# Recognizing an exposed hydrophobic patch on a polyketide cyclase

This site, on a polyketide cyclase from the Telluria group, posed a problem of mixed chemistry. Its helices displayed aromatic and aliphatic side chains beside arginines and polar loops, so a binder had to cover a greasy surface without stranding the polar groups around it.

Target sequence: MNIAQTERIIDADIAEVWEKVCFYEEVKGRPNWFLRWALPLPVRTVGDHKTVGTLCRCEYGDQQFILKRITRSSHNAALEFSVTQASEQFQRHLALLGGSIYLSRLPDGRTLVSMATSYAPKGADNMLRRFLVDQVIRSMHRFVMGDMANSIRHARKAQPANC

Starting minibinder, 92 residues: SLRERISLNFLNYLDSILEEYFEEFLALLIEASGFSDEQADIFRRFLAEDSTESIEEYKEELAEAFKDVEDEEALEQYEFMFNAIAIYLKER

Predicted structure:
């Protein structure tokens, strides 16, 4: 079992970040350089991320998808899930097993986000293949976390300060 | 073409890229990245190496060529490209 993990600090309170984790419906961010070459981009997430045992559907371009079952939901702290089904492009070269999102409040009020994805390789397993798959997964993590940060920032700008 | 296949879906062609086209794949990425002509030239020479003996020398040359780069995406491309070429040379 292989685990790819990515961390990022988001300039927002842990409750704001947790709300995005739970209600992350639409992805509007610009893909990074690697995703422009590699993957169907995430489009939206459907389902209740707060209730353990529920199924959530992550939708991607080209009608690709991943179904997740929520296995842990701890308010402002942790979301864990198992992957119950993945569409053809996601299952061709690896078996996605599950993932997690952990939040920690930093002393300065910012939030540390840690995303992890667990997977098993299908077929030949060598150092170059592991490197490339790891880079793909981490690029998706960075894209999702960047979009969360941007979404929070834009929501703050949309609220009038001097109206 | 390989460029079109990569642009459409890297994972669908992963085995083919790893087994038959990896050097061409890296060459395309060097040109598609935002590297300066100097930086790209270092990577082209590195990719053309026949052995692992020069990896440390290229690491030093690249570190110098990227020493003033602060853009996060550019640094990610640099780190990816160096590691991909180094691993490729070690495995072939």
């Amino acid at each position: 079992m292989n685990i790819a993990q990515t961390e990022r600090i988001i300039d927002a309170d842990i409750a704001e970040v947790w709300e995005k984790v739970c209600f992350y419906e639409e992805v509007k961010g610009r893909p990074n350089w690697f995703l422009r070459w590699a993957l169907p981009l995430p489009v939206r997430t459907v389902g209740d991320h707060k209730t353990v045992g529920t199924l959530c559907r992550c939708e991607y371009g080209d009608q690709q998808f991943i179904l997740k079952r929520i296995t842990r939901s701890s308010h402002n702290a942790a979301l864990e899930f198992s992957v119950t089904q993945a569409s053809e492009q996601f299952q061709r070269h690896l078996a996605l097993l599950g993932g997690s999102i952990y939040l920690s409040r930093l002393p300065d009020g910012r939030t540390l986000v840690s995303m992890a994805t667990s997977y098993a390789p299908k077929g030949a397993d060598n150092m170059l293949r592991r490197f490339l798959v790891d880079q793909v997964i981490r690029s998706m993590h960075r894209f999702v976390m960047g979009d969360m940060a941007n979404s929070i920032r834009h929501a703050r700008k949309a609220q009038p300060a001097n109206c | 073409s390989l460029r079109e296949r990569i642009s459409l879906n890297f994972l669908n062609y992963l085995d083919s890229i790893l087994e038959e086209y990896f050097e061409e794949f890296l060459a395309l990425l060097i040109e598609a990245s935002g590297f300066s002509d100097e930086q790209a030239d270092i990577f082209r020479r590195f990719l053309a190496e026949d052995s692992t003996e020069s990896i440390e020398e290229y690491k030093e040359e690249l570190a110098e060529a990227f020493k003033d780069v602060e853009d996060e995406e550019a640094l990610e491309q640099y780190e990816f490209m160096f590691n991909a070429i180094a691993i490729y040379l070690k495995e072939r």

All structures and outcomes here were predicted rather than measured, and real binding may differ. Each design was made from, and compared with, the best so far, called the reference. Mutated residues always belong to the binder, and their contact partners to the target.

## 1. S7G and L29Y

Binder S7, in helix 1, grazed target R36 and W37, while L29, in helix 2, packed against W37. The mutations were predicted to be neutral, and the starting design remained the reference. G7 stayed marginal, Y29 lay against target W33, and binder E73 lost its salt bridge to R36.

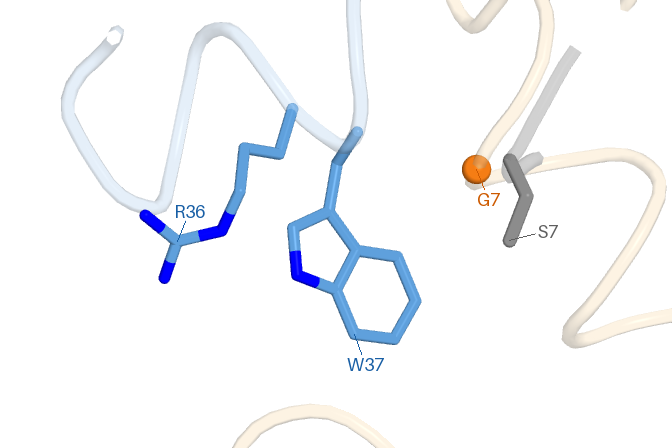
S7G beside target R36 and W37, with the old side chain gray, the new orange and the target's residues blue. Each close-up shows one of several predicted models, with close polar atoms joined by dashes; the text goes by what most predictions agree on, which may be fewer bonds.

## 2. L29Y and N83E

Binder L29 rested on target W37, and N83, in helix 5, on F131. The design ranked level with the reference and was set aside. Y29 reached W33 and F34, and E83 retained F131. Binder Q77 and F80 lost their packing against W33, so the tyrosine may merely have traded one contact for another.

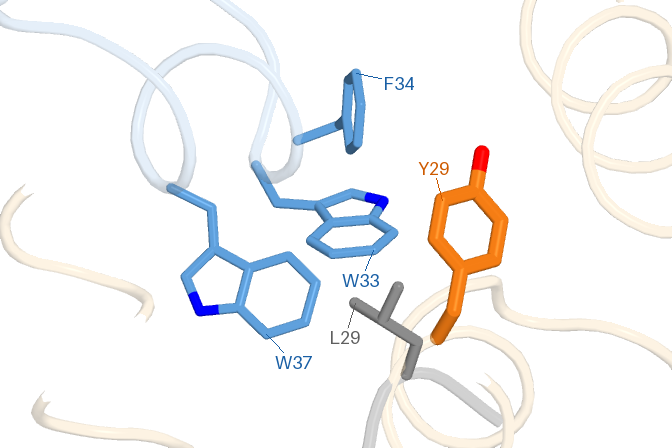
L29Y with target W33, F34 and W37.

## 3. N12G, E73I and I87V

Binder N12 touched target Q89 and hydrogen-bonded to R92. In helix 5, E73 engaged the W33 backbone and paired with R36, while I87 covered M127, L128 and F131. The predicted loss was large, and the binder could not be placed reliably. Lost polar bonds, reduced packing or a helix loosened by glycine could each have contributed.

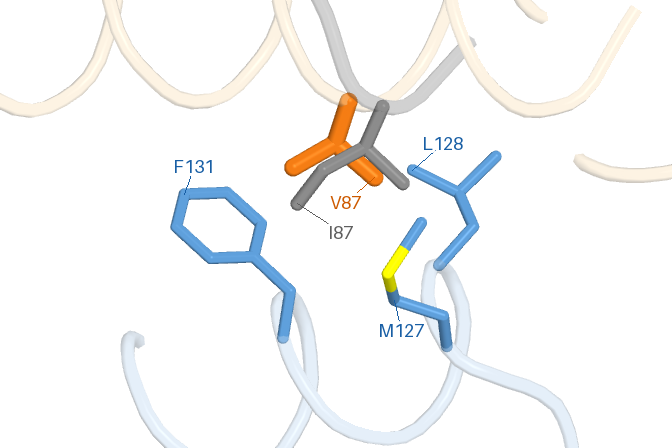
I87V with target M127, L128 and F131.

## 4. L11N, N83M and E91M

Binder L11 contacted target L39 and H93, N83 touched F131, and E91 hydrogen-bonded to the backbone of M127 and L128. This design ranked lower. N11 found hydrogen bonds to A38, R92 and H93, and both methionines preserved the local packing. M91, however, lost the backbone bonds, a plausible cost because a carboxylate suits the free amides at the start of a helix.

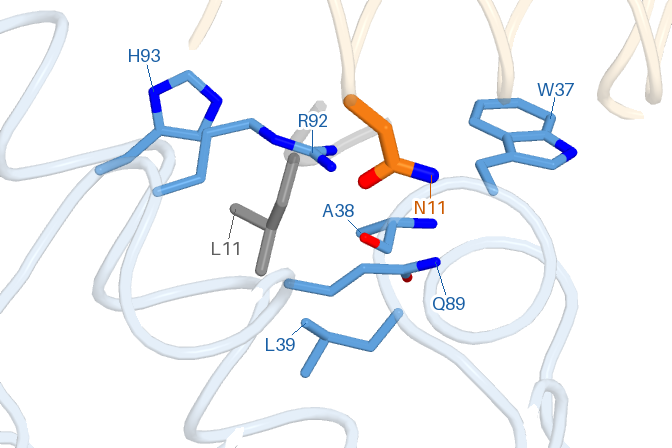
L11N among target A38, L39, R92 and H93.

## 5. R3K and A84Q

Binder R3, in helix 1, skimmed target W37, and A84, in helix 5, sat against F131. The pair was predicted to be strongly deleterious, with no dependable binding arrangement. Since lysine conserved the charge at a peripheral position, the likelier cause was glutamine crowding a space suited to a methyl group.

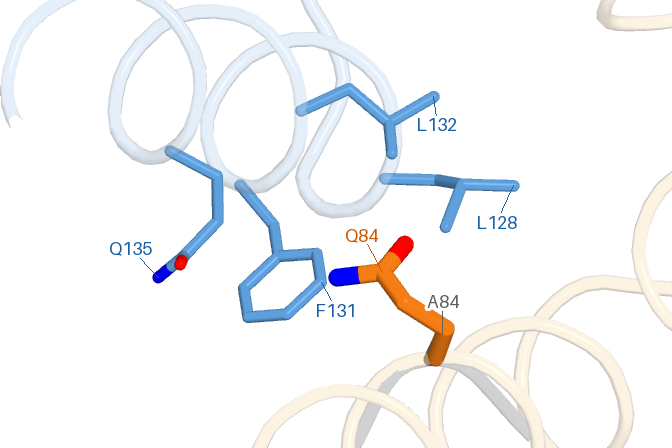
A84Q overlaid on the reference pose, near target L128, F131, L132 and Q135.

## 6. S7A and A74I

Binder S7 lay at the edge of target R36 and W37, and A74 had no consistent partner. The changes were predicted to be neutral and were not kept. A7 packed against W37 to no evident advantage, while I74 remained unengaged.

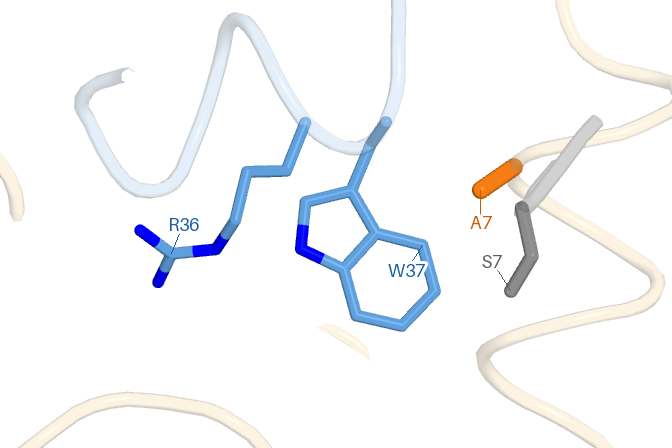
S7A with target R36 and W37.

## 7. N9A and E76D

Binder N9, in helix 1, hydrogen-bonded to target Q89, and E76, in helix 5, formed a salt bridge with R142. A large predicted gain made this design the new reference.

Both interactions disappeared as the binder shifted: A9 had no regular partner, and D76 lay against W33. Binder R3 gained W37 packing and a bond to the R36 backbone, while L11 left L39 and exchanged its backbone bond to H93 for packing. The shorter side chains may have allowed better overall seating, although neither mutation was tested alone.

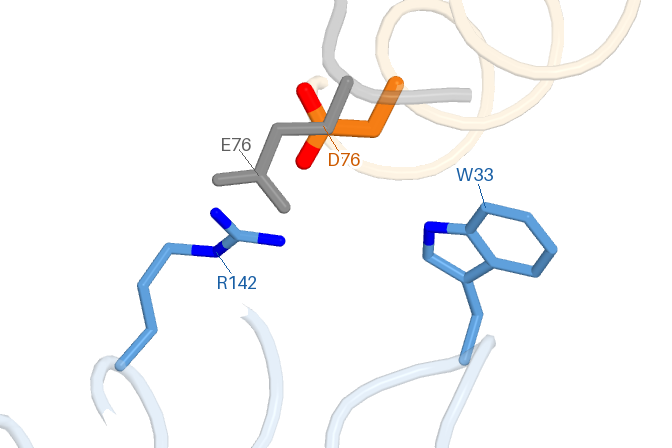
E76D with target W33 and R142.

## 8. R3D, D15N and L29V

Binder R3 now engaged target R36 and W37, D15 paired with R92 and hydrogen-bonded to H93, and L29 touched W33 and W37. The ranking was essentially unchanged, and the reference stood. D3 formed a salt bridge with R36 as binder E73 lost its own, perhaps an even exchange. N15 kept only the H93 bond, and the shorter V29 scarcely reached the tryptophans.

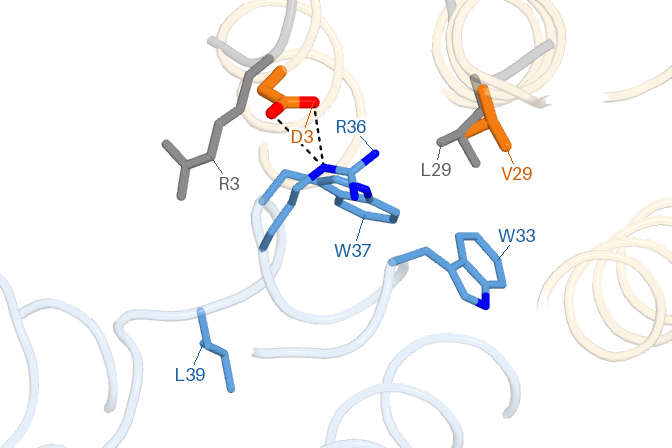
R3D and L29V with target W33, R36 and W37.

## 9. R3Q and Y88H

Binder R3 bonded to the backbone of target R36, and Y88, in helix 5, leaned on L128. These mutations were predicted to be neutral and were dropped. H88 maintained the L128 contact, while Q3 only brushed R36 and W37, suggesting that the arginine's bond was dispensable.

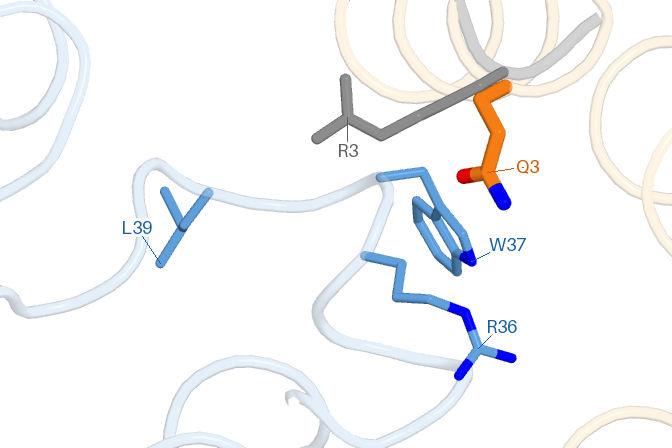
R3Q with target R36, W37 and L39.

## 10. D15M, Q77L and A84D

Binder D15 engaged target R92 and H93, Q77 touched W33, and A84 faced F131. The design ranked far lower and had no trustworthy placement. Burying a carboxylate against phenylalanine was probably costly, though the polar groups removed at 15 and 77 may also have mattered.

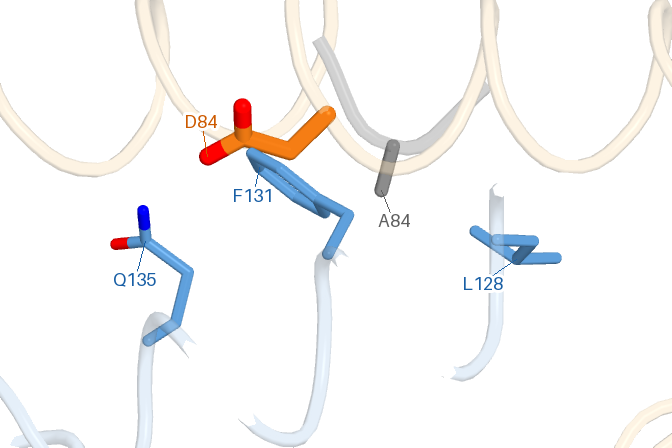
A84D overlaid on the reference pose, near target L128, F131 and Q135.

## 11. L29M and E91W

Binder L29 contacted target W33 and W37, while E91 hydrogen-bonded to N126 and the backbone of M127 and L128. The result was a predicted loss. M29 retained both tryptophans, but W91 offered only packing, and binder D15 lost its salt bridge to R92. As in design 4, nonpolar contact seemed a poor substitute for the glutamate's bonds.

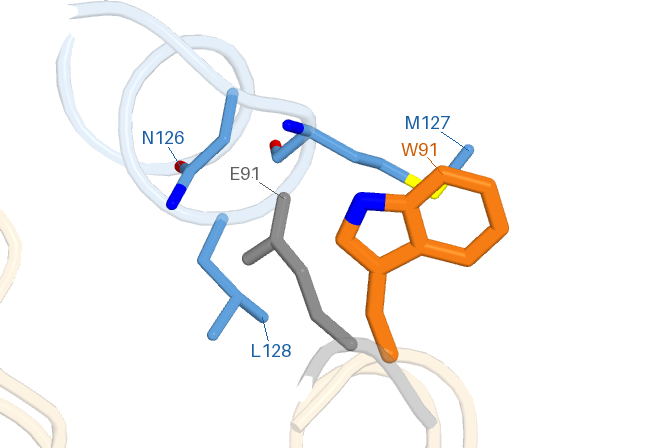
E91W with target N126, M127 and L128.

## 12. L11I, D76E and A84E

Binder L11 rested on target H93, D76 on W33 and A84 on F131. The combination was predicted to be strongly deleterious, leaving the binder's position uncertain. A larger polar residue at 84 was again suspect, but reversing part of design 7 or adding a β-branched residue to helix 1 could have added to the cost.

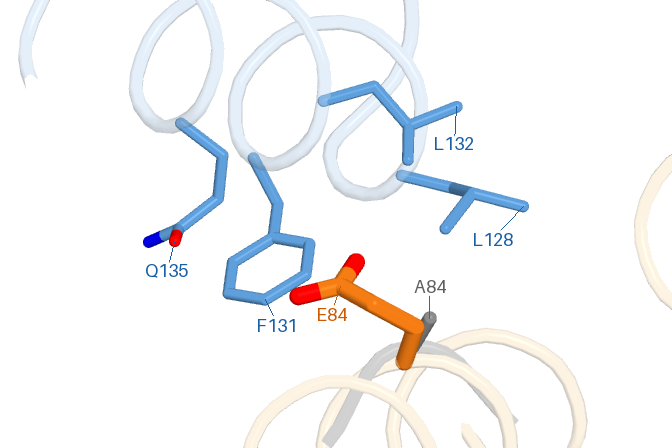
A84E overlaid on the reference pose, near target L128, F131, L132 and Q135.

## 13. L29D and E73M

Binder L29 covered target W33 and W37, and E73 touched W33 while pairing with R36. A large predicted loss followed, with no well-defined complex. The likely difficulty was twofold: a charge had been placed against aromatic rings, and another removed from beside an arginine.

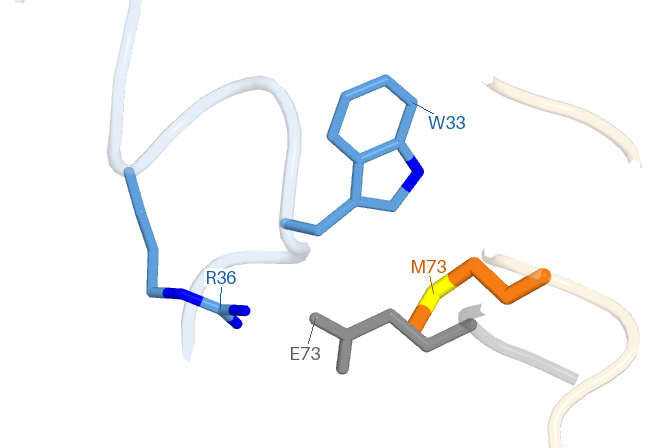
E73M overlaid on the reference pose, near target W33 and R36.

## 14. S7M, F22W and E73L

Binder S7 lightly touched target W37 and A38, F22 in helix 2 met L128, and E73 engaged W33 and R36. The design ranked far lower. M7 packed against W37 and A38, and W22 added L132, but L73 abandoned both partners for N32. Because designs 1 and 8 had tolerated losing the salt bridge, the wider disengagement at 73, or the added bulk elsewhere, seemed a better explanation.

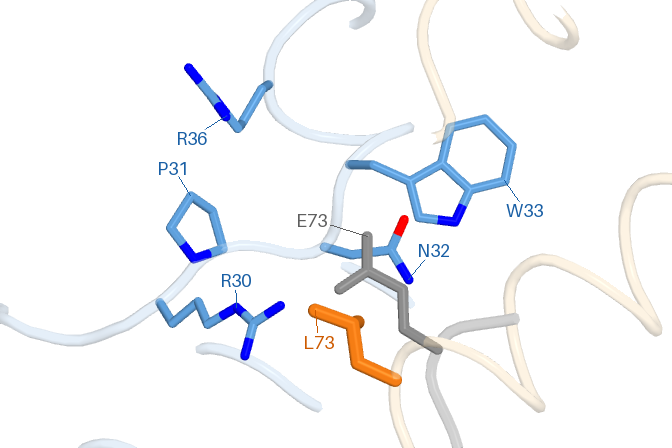
E73L with target N32, W33 and R36.

## 15. R3L, L11N and L29Y

Binder R3 contacted target R36 and W37, L11 touched H93, and L29 lay against W33 and W37. The mutations were predicted to be beneficial, and this design became the reference.

L3 and Y29 each packed against both tryptophans, with Y29 also hydrogen-bonding to W33. N11 touched R92 and bonded to H93, while binder D76 and F80 withdrew from W33. Hydrophobic cover for the rings and an amide for the polar rim plausibly helped. L29Y and L11N had both appeared earlier in designs that brought no gain, so any benefit from them may have depended on the shifted pose or the accompanying mutations.

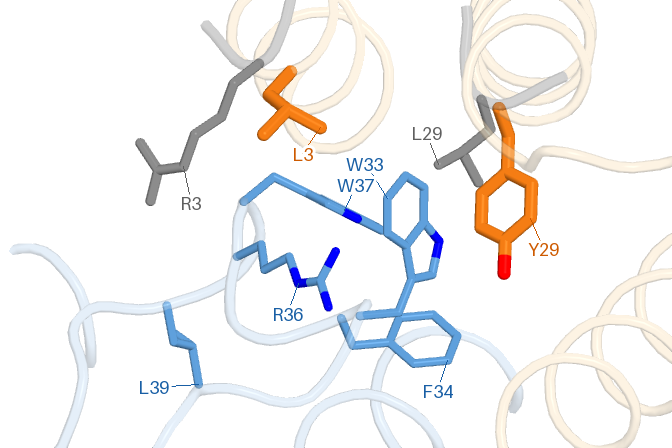
R3L and L29Y with target W33, F34, R36 and W37.

## 16. L14Y and D15N

Binder L14 nestled among target H93, L132 and V133, with a backbone hydrogen bond to R129, while D15 engaged R92 and H93. The predicted loss was large, and no reliable pose emerged. D15N had been tolerated in design 8, which pointed tentatively to tyrosine being too bulky for the leucine's niche.

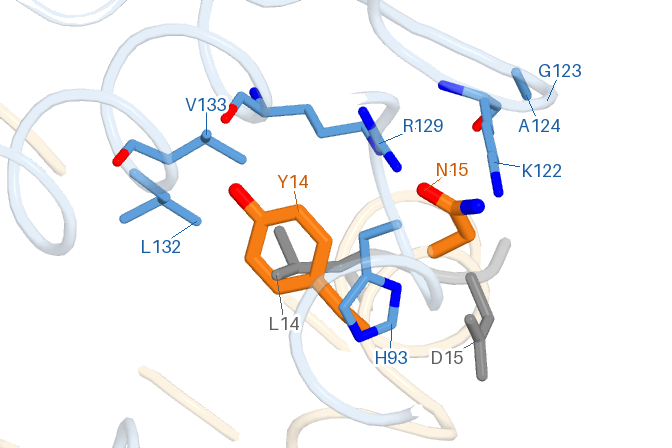
L14Y and D15N overlaid on the reference pose, near target H93, R129, L132 and V133.

## The final design and the site's preferences

Design 15 was the best overall. It carried R3L, N9A, L11N, L29Y and E76D, and ranked far higher than the start, with a confidently predicted interface.

Final sequence: SLLERISLAFNNYLDSILEEYFEEFLALYIEASGFSDEQADIFRRFLAEDSTESIEEYKEELAEAFKDVEDEEALDQYEFMFNAIAIYLKER

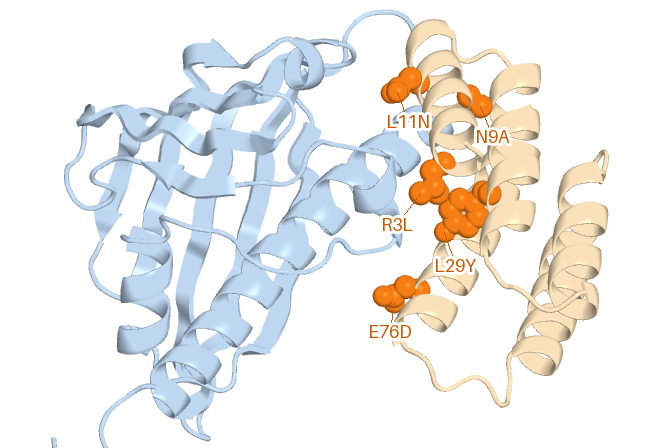
The final complex, with the target pale blue, the binder pale orange and side chains that differ from the start as orange spheres.

The predictions favored broad hydrophobic cover with well-placed polar groups at its edges. Binder L3, I6, F10, F25 and Y29 gathered around the target's W33 and W37. Binder L14 fitted against target L132 and V133, and binder F80, A84 and I87 covered target F131. At the rim, the preferred design had an amide at 11 and a carboxylate at 15 for target R92 and H93, and glutamates at 73 and 91 to accept hydrogen bonds from the target's backbone. Shorter side chains at 9 and 76 were favored as a pair.

The predictions disfavored designs with larger polar residues at binder position 84, hydrophobic replacements at 73 or 91, aspartate at 29 or tyrosine at 14. Each of these came with other mutations, so the patterns that recurred, at 73, 84 and 91, were the firmest guides to what to avoid.